# Side-chain variation in a minibinder against a bacterial response regulatory domain

The starting design was a 71-residue minibinder that lay with two helices against its target, a bacterial response regulatory domain-containing protein.

Target sequence: MTESLKDKKVLLVDDDSDILTSMQAAFEPTGAEIETANNGNKAVELAEKNQPDLVVLDMMLPGRSGFLVLEKIKARKPKNAKPFVIMITGNQGARHKMYAESLGVSEYLNKPVKMDKLISTAERLLAPAPTT

Starting design: SKAELRRQLAELEAYYLKELNKVRAQYLKDAAEATSGESEDAADEKFEEGLGKVFGIMGAIEKYYDALINQ

On the binder's first helix, Leu17 and Leu20 rested against target Tyr99, Arg24 formed a salt bridge with target Glu71, and Tyr27 lay across target Leu68 and Glu71. The second helix placed Phe47, Leu51 and Phe55 over a largely hydrophobic patch formed by target Phe67, Leu68 and Tyr99. To one side, binder Asp41, Asp44 and Glu48 engaged the region around target Arg64, Ser65 and Lys72; to the other, binder Met58 and Glu62 met target Arg95.

All structures and binding outcomes described here were computed, and none has been confirmed by experiment. Each trial modified the best design so far, termed the incumbent, and was judged against it.

## Trial 1: Phe55Gln and Met58Glu

Binder Phe55, which contacted target Phe67, Arg95, His96 and Tyr99, became glutamine, while Met58, which lay against target Arg95, became glutamate. When introduced together, the mutations were predicted to impair binding. The variant could not be placed reliably on the target. Lost hydrophobic packing was a plausible cause, although this trial could not separate the two mutations.

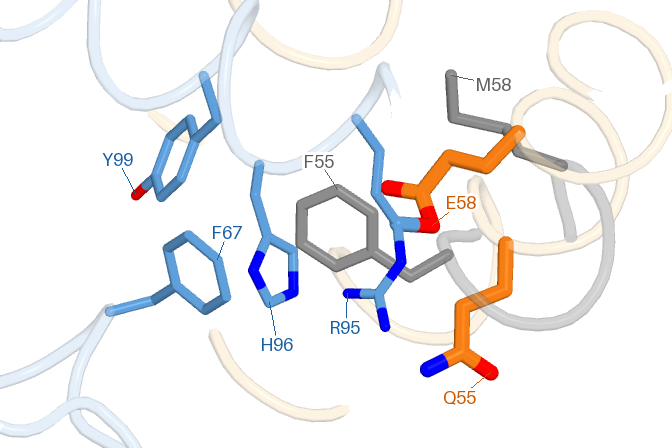
Phe55Gln and Met58Glu, with old side chains in gray, new ones in orange, and target Phe67, Arg95, His96 and Tyr99 in blue. These views use one predicted model apiece and draw its polar contacts as dashes; the text follows the consensus of the predictions, so the two can differ.

## Trial 2: Glu13Gln

Glu13, on the binder's first helix, had no persistent target contact and was exchanged for its neutral amide. Following Glu13Gln, the complex was predicted to be more stable, and the variant became the incumbent. Gln13 rested against target Met98. Removing the charge probably made it less costly for a side chain of this size to settle beside a nonpolar methionine.

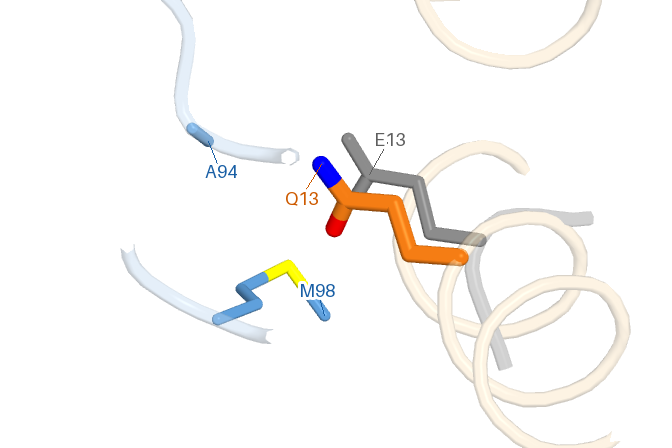
Glu13Gln beside target Ala94 and Met98.

## Trial 3: Tyr27His and Phe55Leu

Histidine replaced binder Tyr27, which touched target Leu68 and Glu71, and leucine replaced Phe55 among target Phe67, Arg95, His96 and Tyr99. The double mutant was expected to bind far less avidly than the incumbent. No dependable bound arrangement emerged. Both replacements were smaller and may have left the interface underfilled, but neither was tested alone.

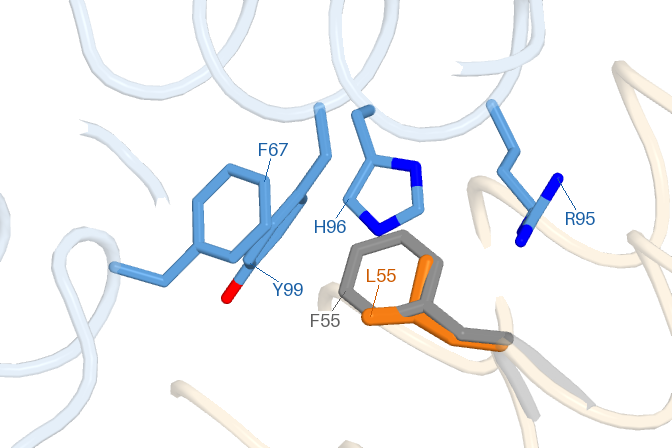
Phe55Leu with target Phe67, Arg95, His96 and Tyr99.

## Trial 4: Gln13Lys and Glu62Gly

Binder Gln13, next to target Met98, became lysine. Glu62, which held target Arg95 through packing, a salt bridge and a hydrogen bond to its backbone, became glycine. Following these mutations, the modelled complex showed severely impaired binding, and its geometry was uncertain. Glycine removed a partner for Arg95 and may have loosened the helix, while lysine returned a charge to the vicinity of Met98; either could have contributed.

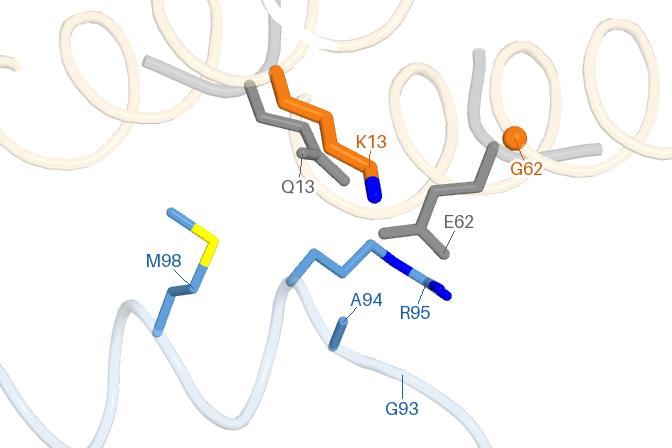
Glu62Gly and Gln13Lys with target Gly93, Ala94, Arg95 and Met98.

## Trial 5: Met58Glu

Binder Met58, in contact with target Arg95, was changed to glutamate on its own. Adding Met58Glu was predicted to make binding much weaker, and the binder's position was left unresolved. Although an acid might seem a natural partner for arginine, binder Glu62 already filled that role. Methionine probably supplied nonpolar packing that a second carboxylate could not.

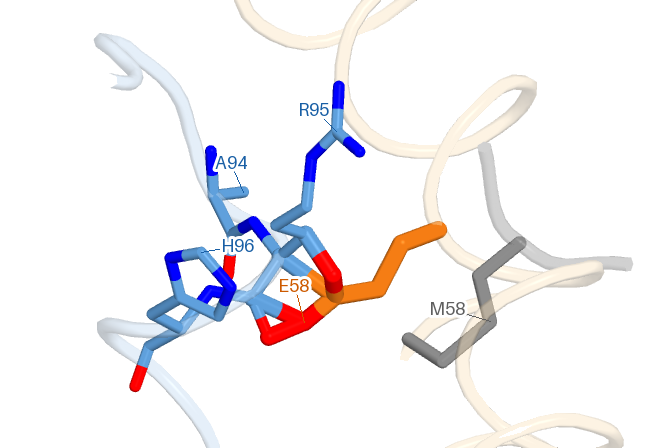
Met58Glu near target Ala94, Arg95 and His96.

## Trial 6: Glu45Asp

Glu45, a residue of the binder's second helix without a stable target contact, was shortened to aspartate. When introduced into the incumbent, Glu45Asp had essentially no effect on predicted binding and was not retained. Asp45 likewise found no lasting partner, consistent with a conservative change outside the contact surface. A hydrogen bond appeared between binder Tyr27 and target Lys72, without evident benefit.

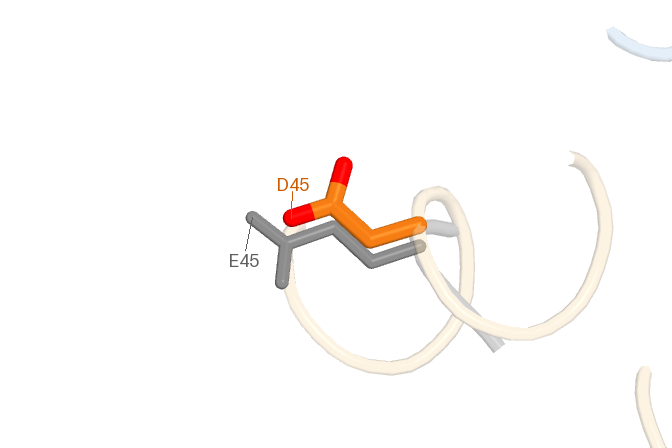
Glu45Asp, with no target residue near enough to be drawn.

## Trial 7: Tyr27Trp and Phe47Val

Binder Tyr27 and Phe47, both lying against target Leu68 and Glu71, became tryptophan and valine respectively. Following this exchange, the complex was computed to be less stable. Trp27 kept both contacts and also reached target Lys72, whereas Val47 only grazed Leu68. Packing was also lost between binder Glu48 and target Ser65, and between binder Leu51 and target Phe67. Enlarging one side chain while shrinking the other may have altered how the second helix sat.

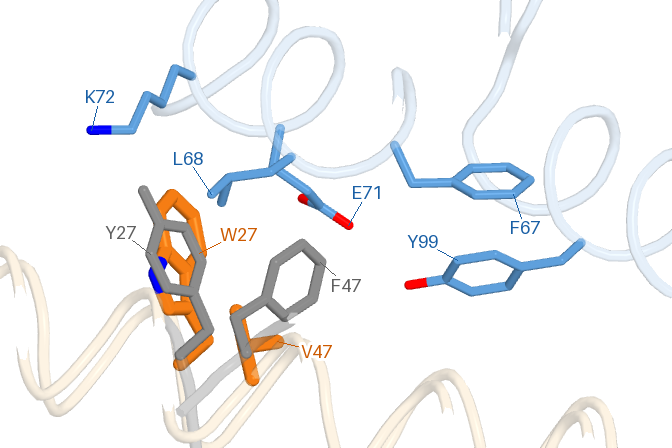
Tyr27Trp and Phe47Val with target Phe67, Leu68, Glu71, Lys72 and Tyr99.

## Trial 8: Leu51Tyr

Tyrosine replaced binder Leu51, which nestled against target Phe67 and Tyr99. The Leu51Tyr mutant was expected to bind much less avidly than the incumbent. It yielded no trustworthy model of the complex, but the space beside the two target rings plausibly suited a compact aliphatic group better than a long, hydroxyl-bearing ring.

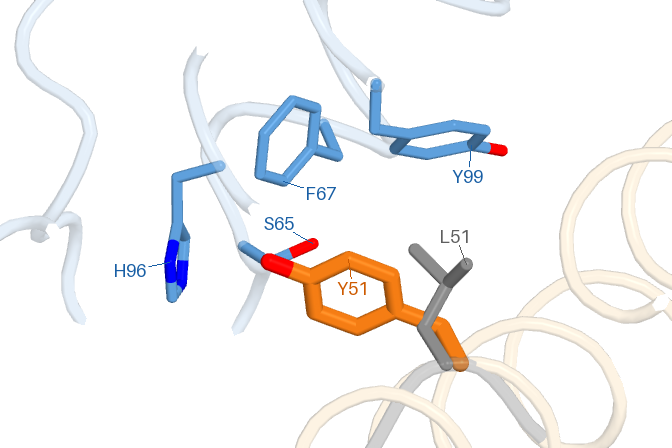
Leu51Tyr with target Ser65, Phe67, His96 and Tyr99.

## Trial 9: Phe55Gln

Binder Phe55 alone was changed to glutamine. Besides touching target Phe67, Arg95, His96 and Tyr99, it had shared a backbone hydrogen bond with Arg95. Following Phe55Gln, the complex showed greatly impaired binding in the prediction, with no well-defined interface. A flexible polar amide presumably could not reproduce the fit of a phenyl ring among aromatic neighbours.

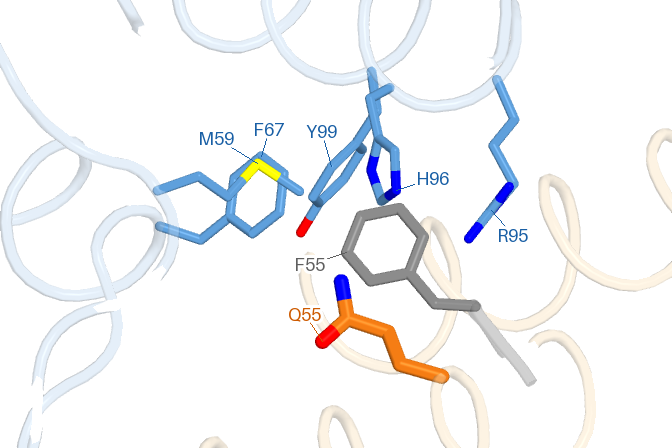
Phe55Gln amid target Met59, Phe67, Arg95, His96 and Tyr99.

## Trial 10: Phe55Arg

Arginine was substituted for binder Phe55, in the same cluster around target Arg95 and Tyr99. Adding Phe55Arg was expected to make binding far weaker. Its contacts could not be established, but the mutation probably both sacrificed ring packing and brought a positive charge close to that of Arg95.

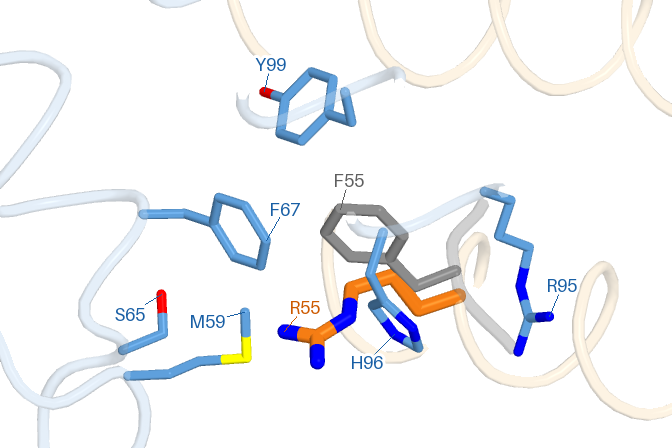
Phe55Arg with target Met59, Ser65, Phe67, Arg95, His96 and Tyr99.

## Trial 11: Phe55Asn

Asparagine took the place of binder Phe55 against target Phe67, Arg95, His96 and Tyr99. When introduced into the binder, Phe55Asn sharply impaired predicted binding, and no credible placement was obtained. The short, polar side chain was probably unable to span the surface that the ring had covered.

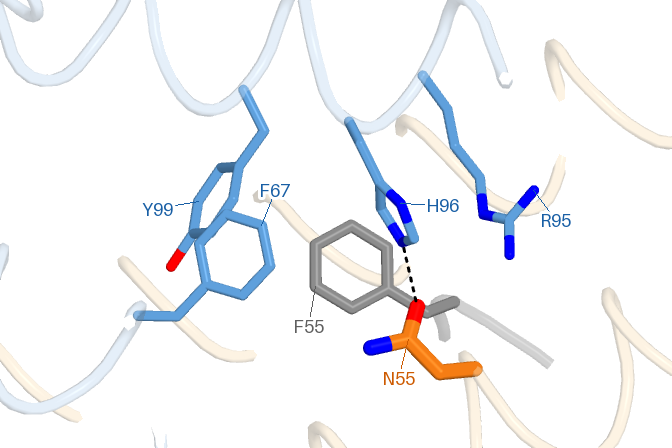
Phe55Asn facing target Phe67, Arg95, His96 and Tyr99.

## Trial 12: Asp44Tyr

Binder Asp44, which formed salt bridges with target Arg64 and Lys72 and touched Leu68, became tyrosine. Following Asp44Tyr, the complex was predicted to be far less stable, and the partners adopted no definite arrangement. A small acid appeared well matched to a site flanked by basic residues, where a bulky neutral ring would forfeit the charge pairing and might cause crowding.

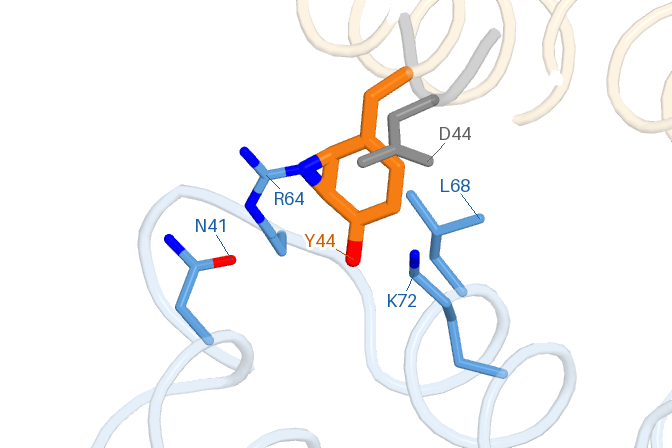
Asp44Tyr with target Asn41, Arg64, Leu68 and Lys72.

## Trial 13: Phe55Tyr

This mutation added a hydroxyl to binder Phe55, the ring contacting target Phe67, Arg95, His96 and Tyr99. The Phe55Tyr mutant was predicted to bind far less avidly than the incumbent. Its bound geometry was unreliable, yet the outcome suggested that aromatic character was insufficient. The site may have offered neither room nor a hydrogen-bonding partner for the hydroxyl.

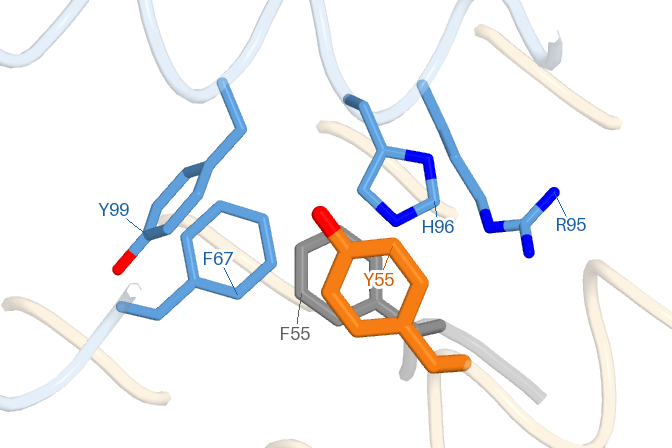
Phe55Tyr among target Phe67, Arg95, His96 and Tyr99.

## Trial 14: Asp44Trp and Glu48Thr

Tryptophan replaced binder Asp44, the partner of target Arg64 and Lys72. Threonine replaced Glu48, which hydrogen-bonded to the side chain and backbone of target Ser65 and lay against Leu68. Following both mutations, the computed complex showed heavily impaired binding, and new contacts could not be assigned. Tryptophan may have shared the drawbacks of tyrosine at position 44, and threonine was perhaps too short to reach Ser65, but their separate effects remained unknown.

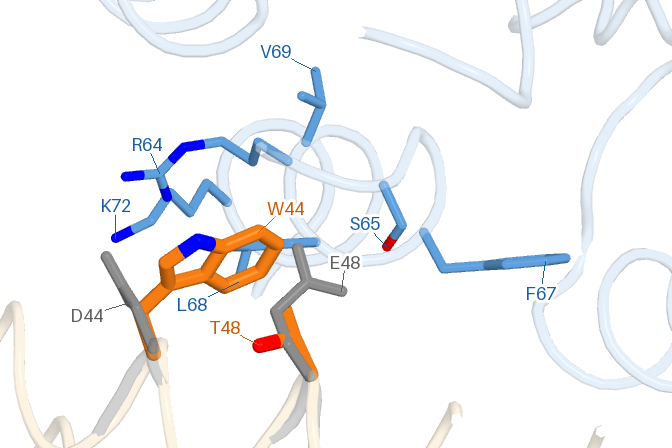
Asp44Trp and Glu48Thr laid onto the incumbent's pose, with target Arg64, Ser65, Phe67, Leu68, Val69 and Lys72.

## Trial 15: Phe47Tyr

This mutation added a hydroxyl to binder Phe47, the ring contacting target Leu68 and Glu71. Adding Phe47Tyr was predicted to make binding tighter, and the variant became the incumbent, with Gln13 retained. Tyr47 preserved the packing and gained hydrogen bonds to target Glu71 and Tyr99. Having polar partners within reach probably explained why a hydroxyl was favored here but not at position 55.

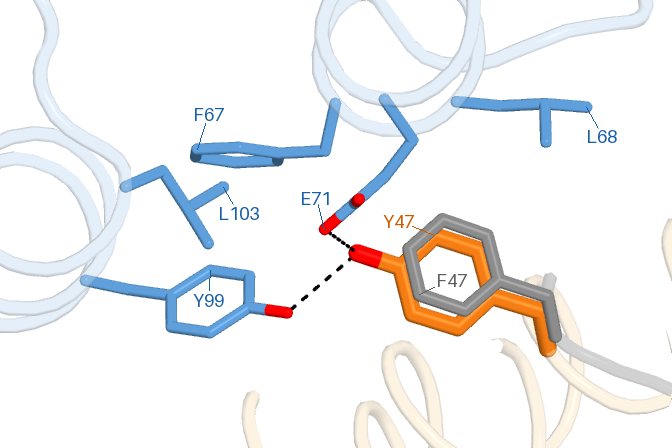
Phe47Tyr with target Phe67, Leu68, Glu71, Tyr99 and Leu103.

## Trial 16: Glu38Ala and Glu45Asp

Binder Glu38 and Glu45, neither in sustained contact with the target, became alanine and aspartate respectively. When introduced together, the mutations left predicted binding about the same, and the incumbent was kept. Neither new side chain engaged the target consistently, which probably accounted for the lack of effect.

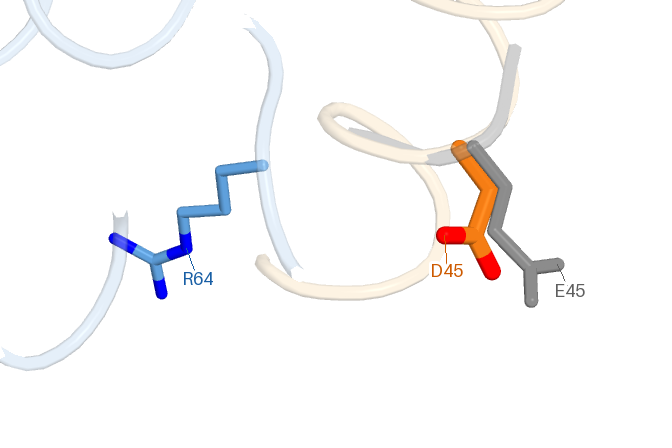
Glu45Asp near target Arg64.

## Trial 17: Glu45Asp and Gly56Phe

Glu45Asp was combined with Gly56Phe on the binder's second helix; neither original residue had a persistent target contact. Following these mutations, the complex was predicted to be more stable, and both were carried forward. Asp45 formed a salt bridge with target Arg64, Phe56 made no lasting target contact, and binder Tyr47 lost its packing against target Glu71.

The contacts did not fully explain the gain, since Glu45Asp had been neutral in its earlier trials. Replacing glycine may have steadied the helix and so supported the salt bridge, but Gly56Phe was never tested alone, and the improvement could be assigned only to the pair.

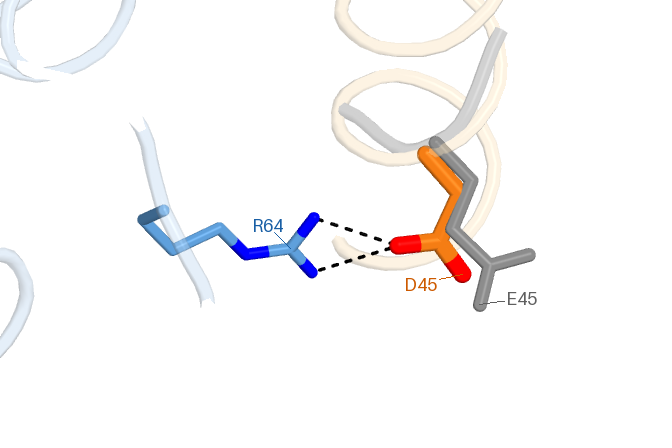
Glu45Asp shown with target Arg64.

## The resulting design and the preferences of the target

The best design overall was that of trial 17, which carried Glu13Gln, Glu45Asp, Phe47Tyr and Gly56Phe. It was predicted to bind far better than the starting design, and its interface was modelled with confidence.

Final design: SKAELRRQLAELQAYYLKELNKVRAQYLKDAAEATSGESEDAADDKYEEGLGKVFFIMGAIEKYYDALINQ

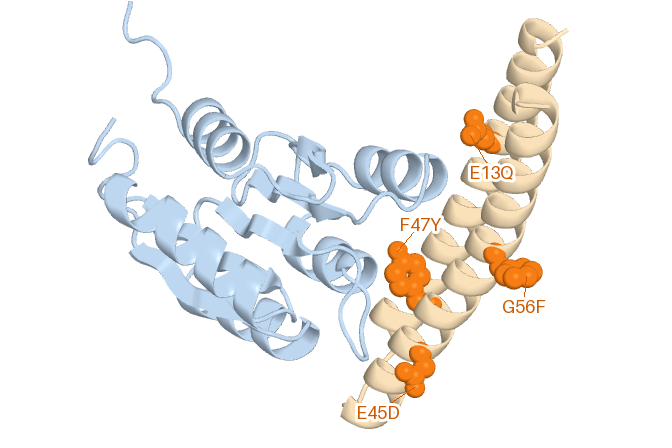
The whole final complex, with the target in pale blue, the binder in pale orange, and side chains that differ from the start as orange spheres.

The predictions favored a closely fitted hydrophobic centre. At binder position 55, phenylalanine outperformed every single replacement tried, even tyrosine, and at position 51 leucine was preferred to tyrosine against target Phe67 and Tyr99. Position 47 was best served by tyrosine, which covered target Leu68 while hydrogen-bonding to Tyr99. On the first helix, neutral Gln13 was favored beside target Met98. Binder Leu17, Leu20, Arg24 and Tyr27 completed that face, although their individual contributions were not tested.

Around this centre, the favored design presented acids to the target's basic and polar groups: binder Asp44 to target Lys72, Asp45 (introduced with Phe56) to Arg64, Glu48 to Ser65, and Glu62 to Arg95, against which the binder's nonpolar Met58 also rested. The predictions argued against polar or charged groups at binder position 55, an acid at 58, and bulky rings at 44 or 51. Less directly, because the evidence came from paired mutations, they also discouraged smaller side chains at positions 27, 47, 48 and 62.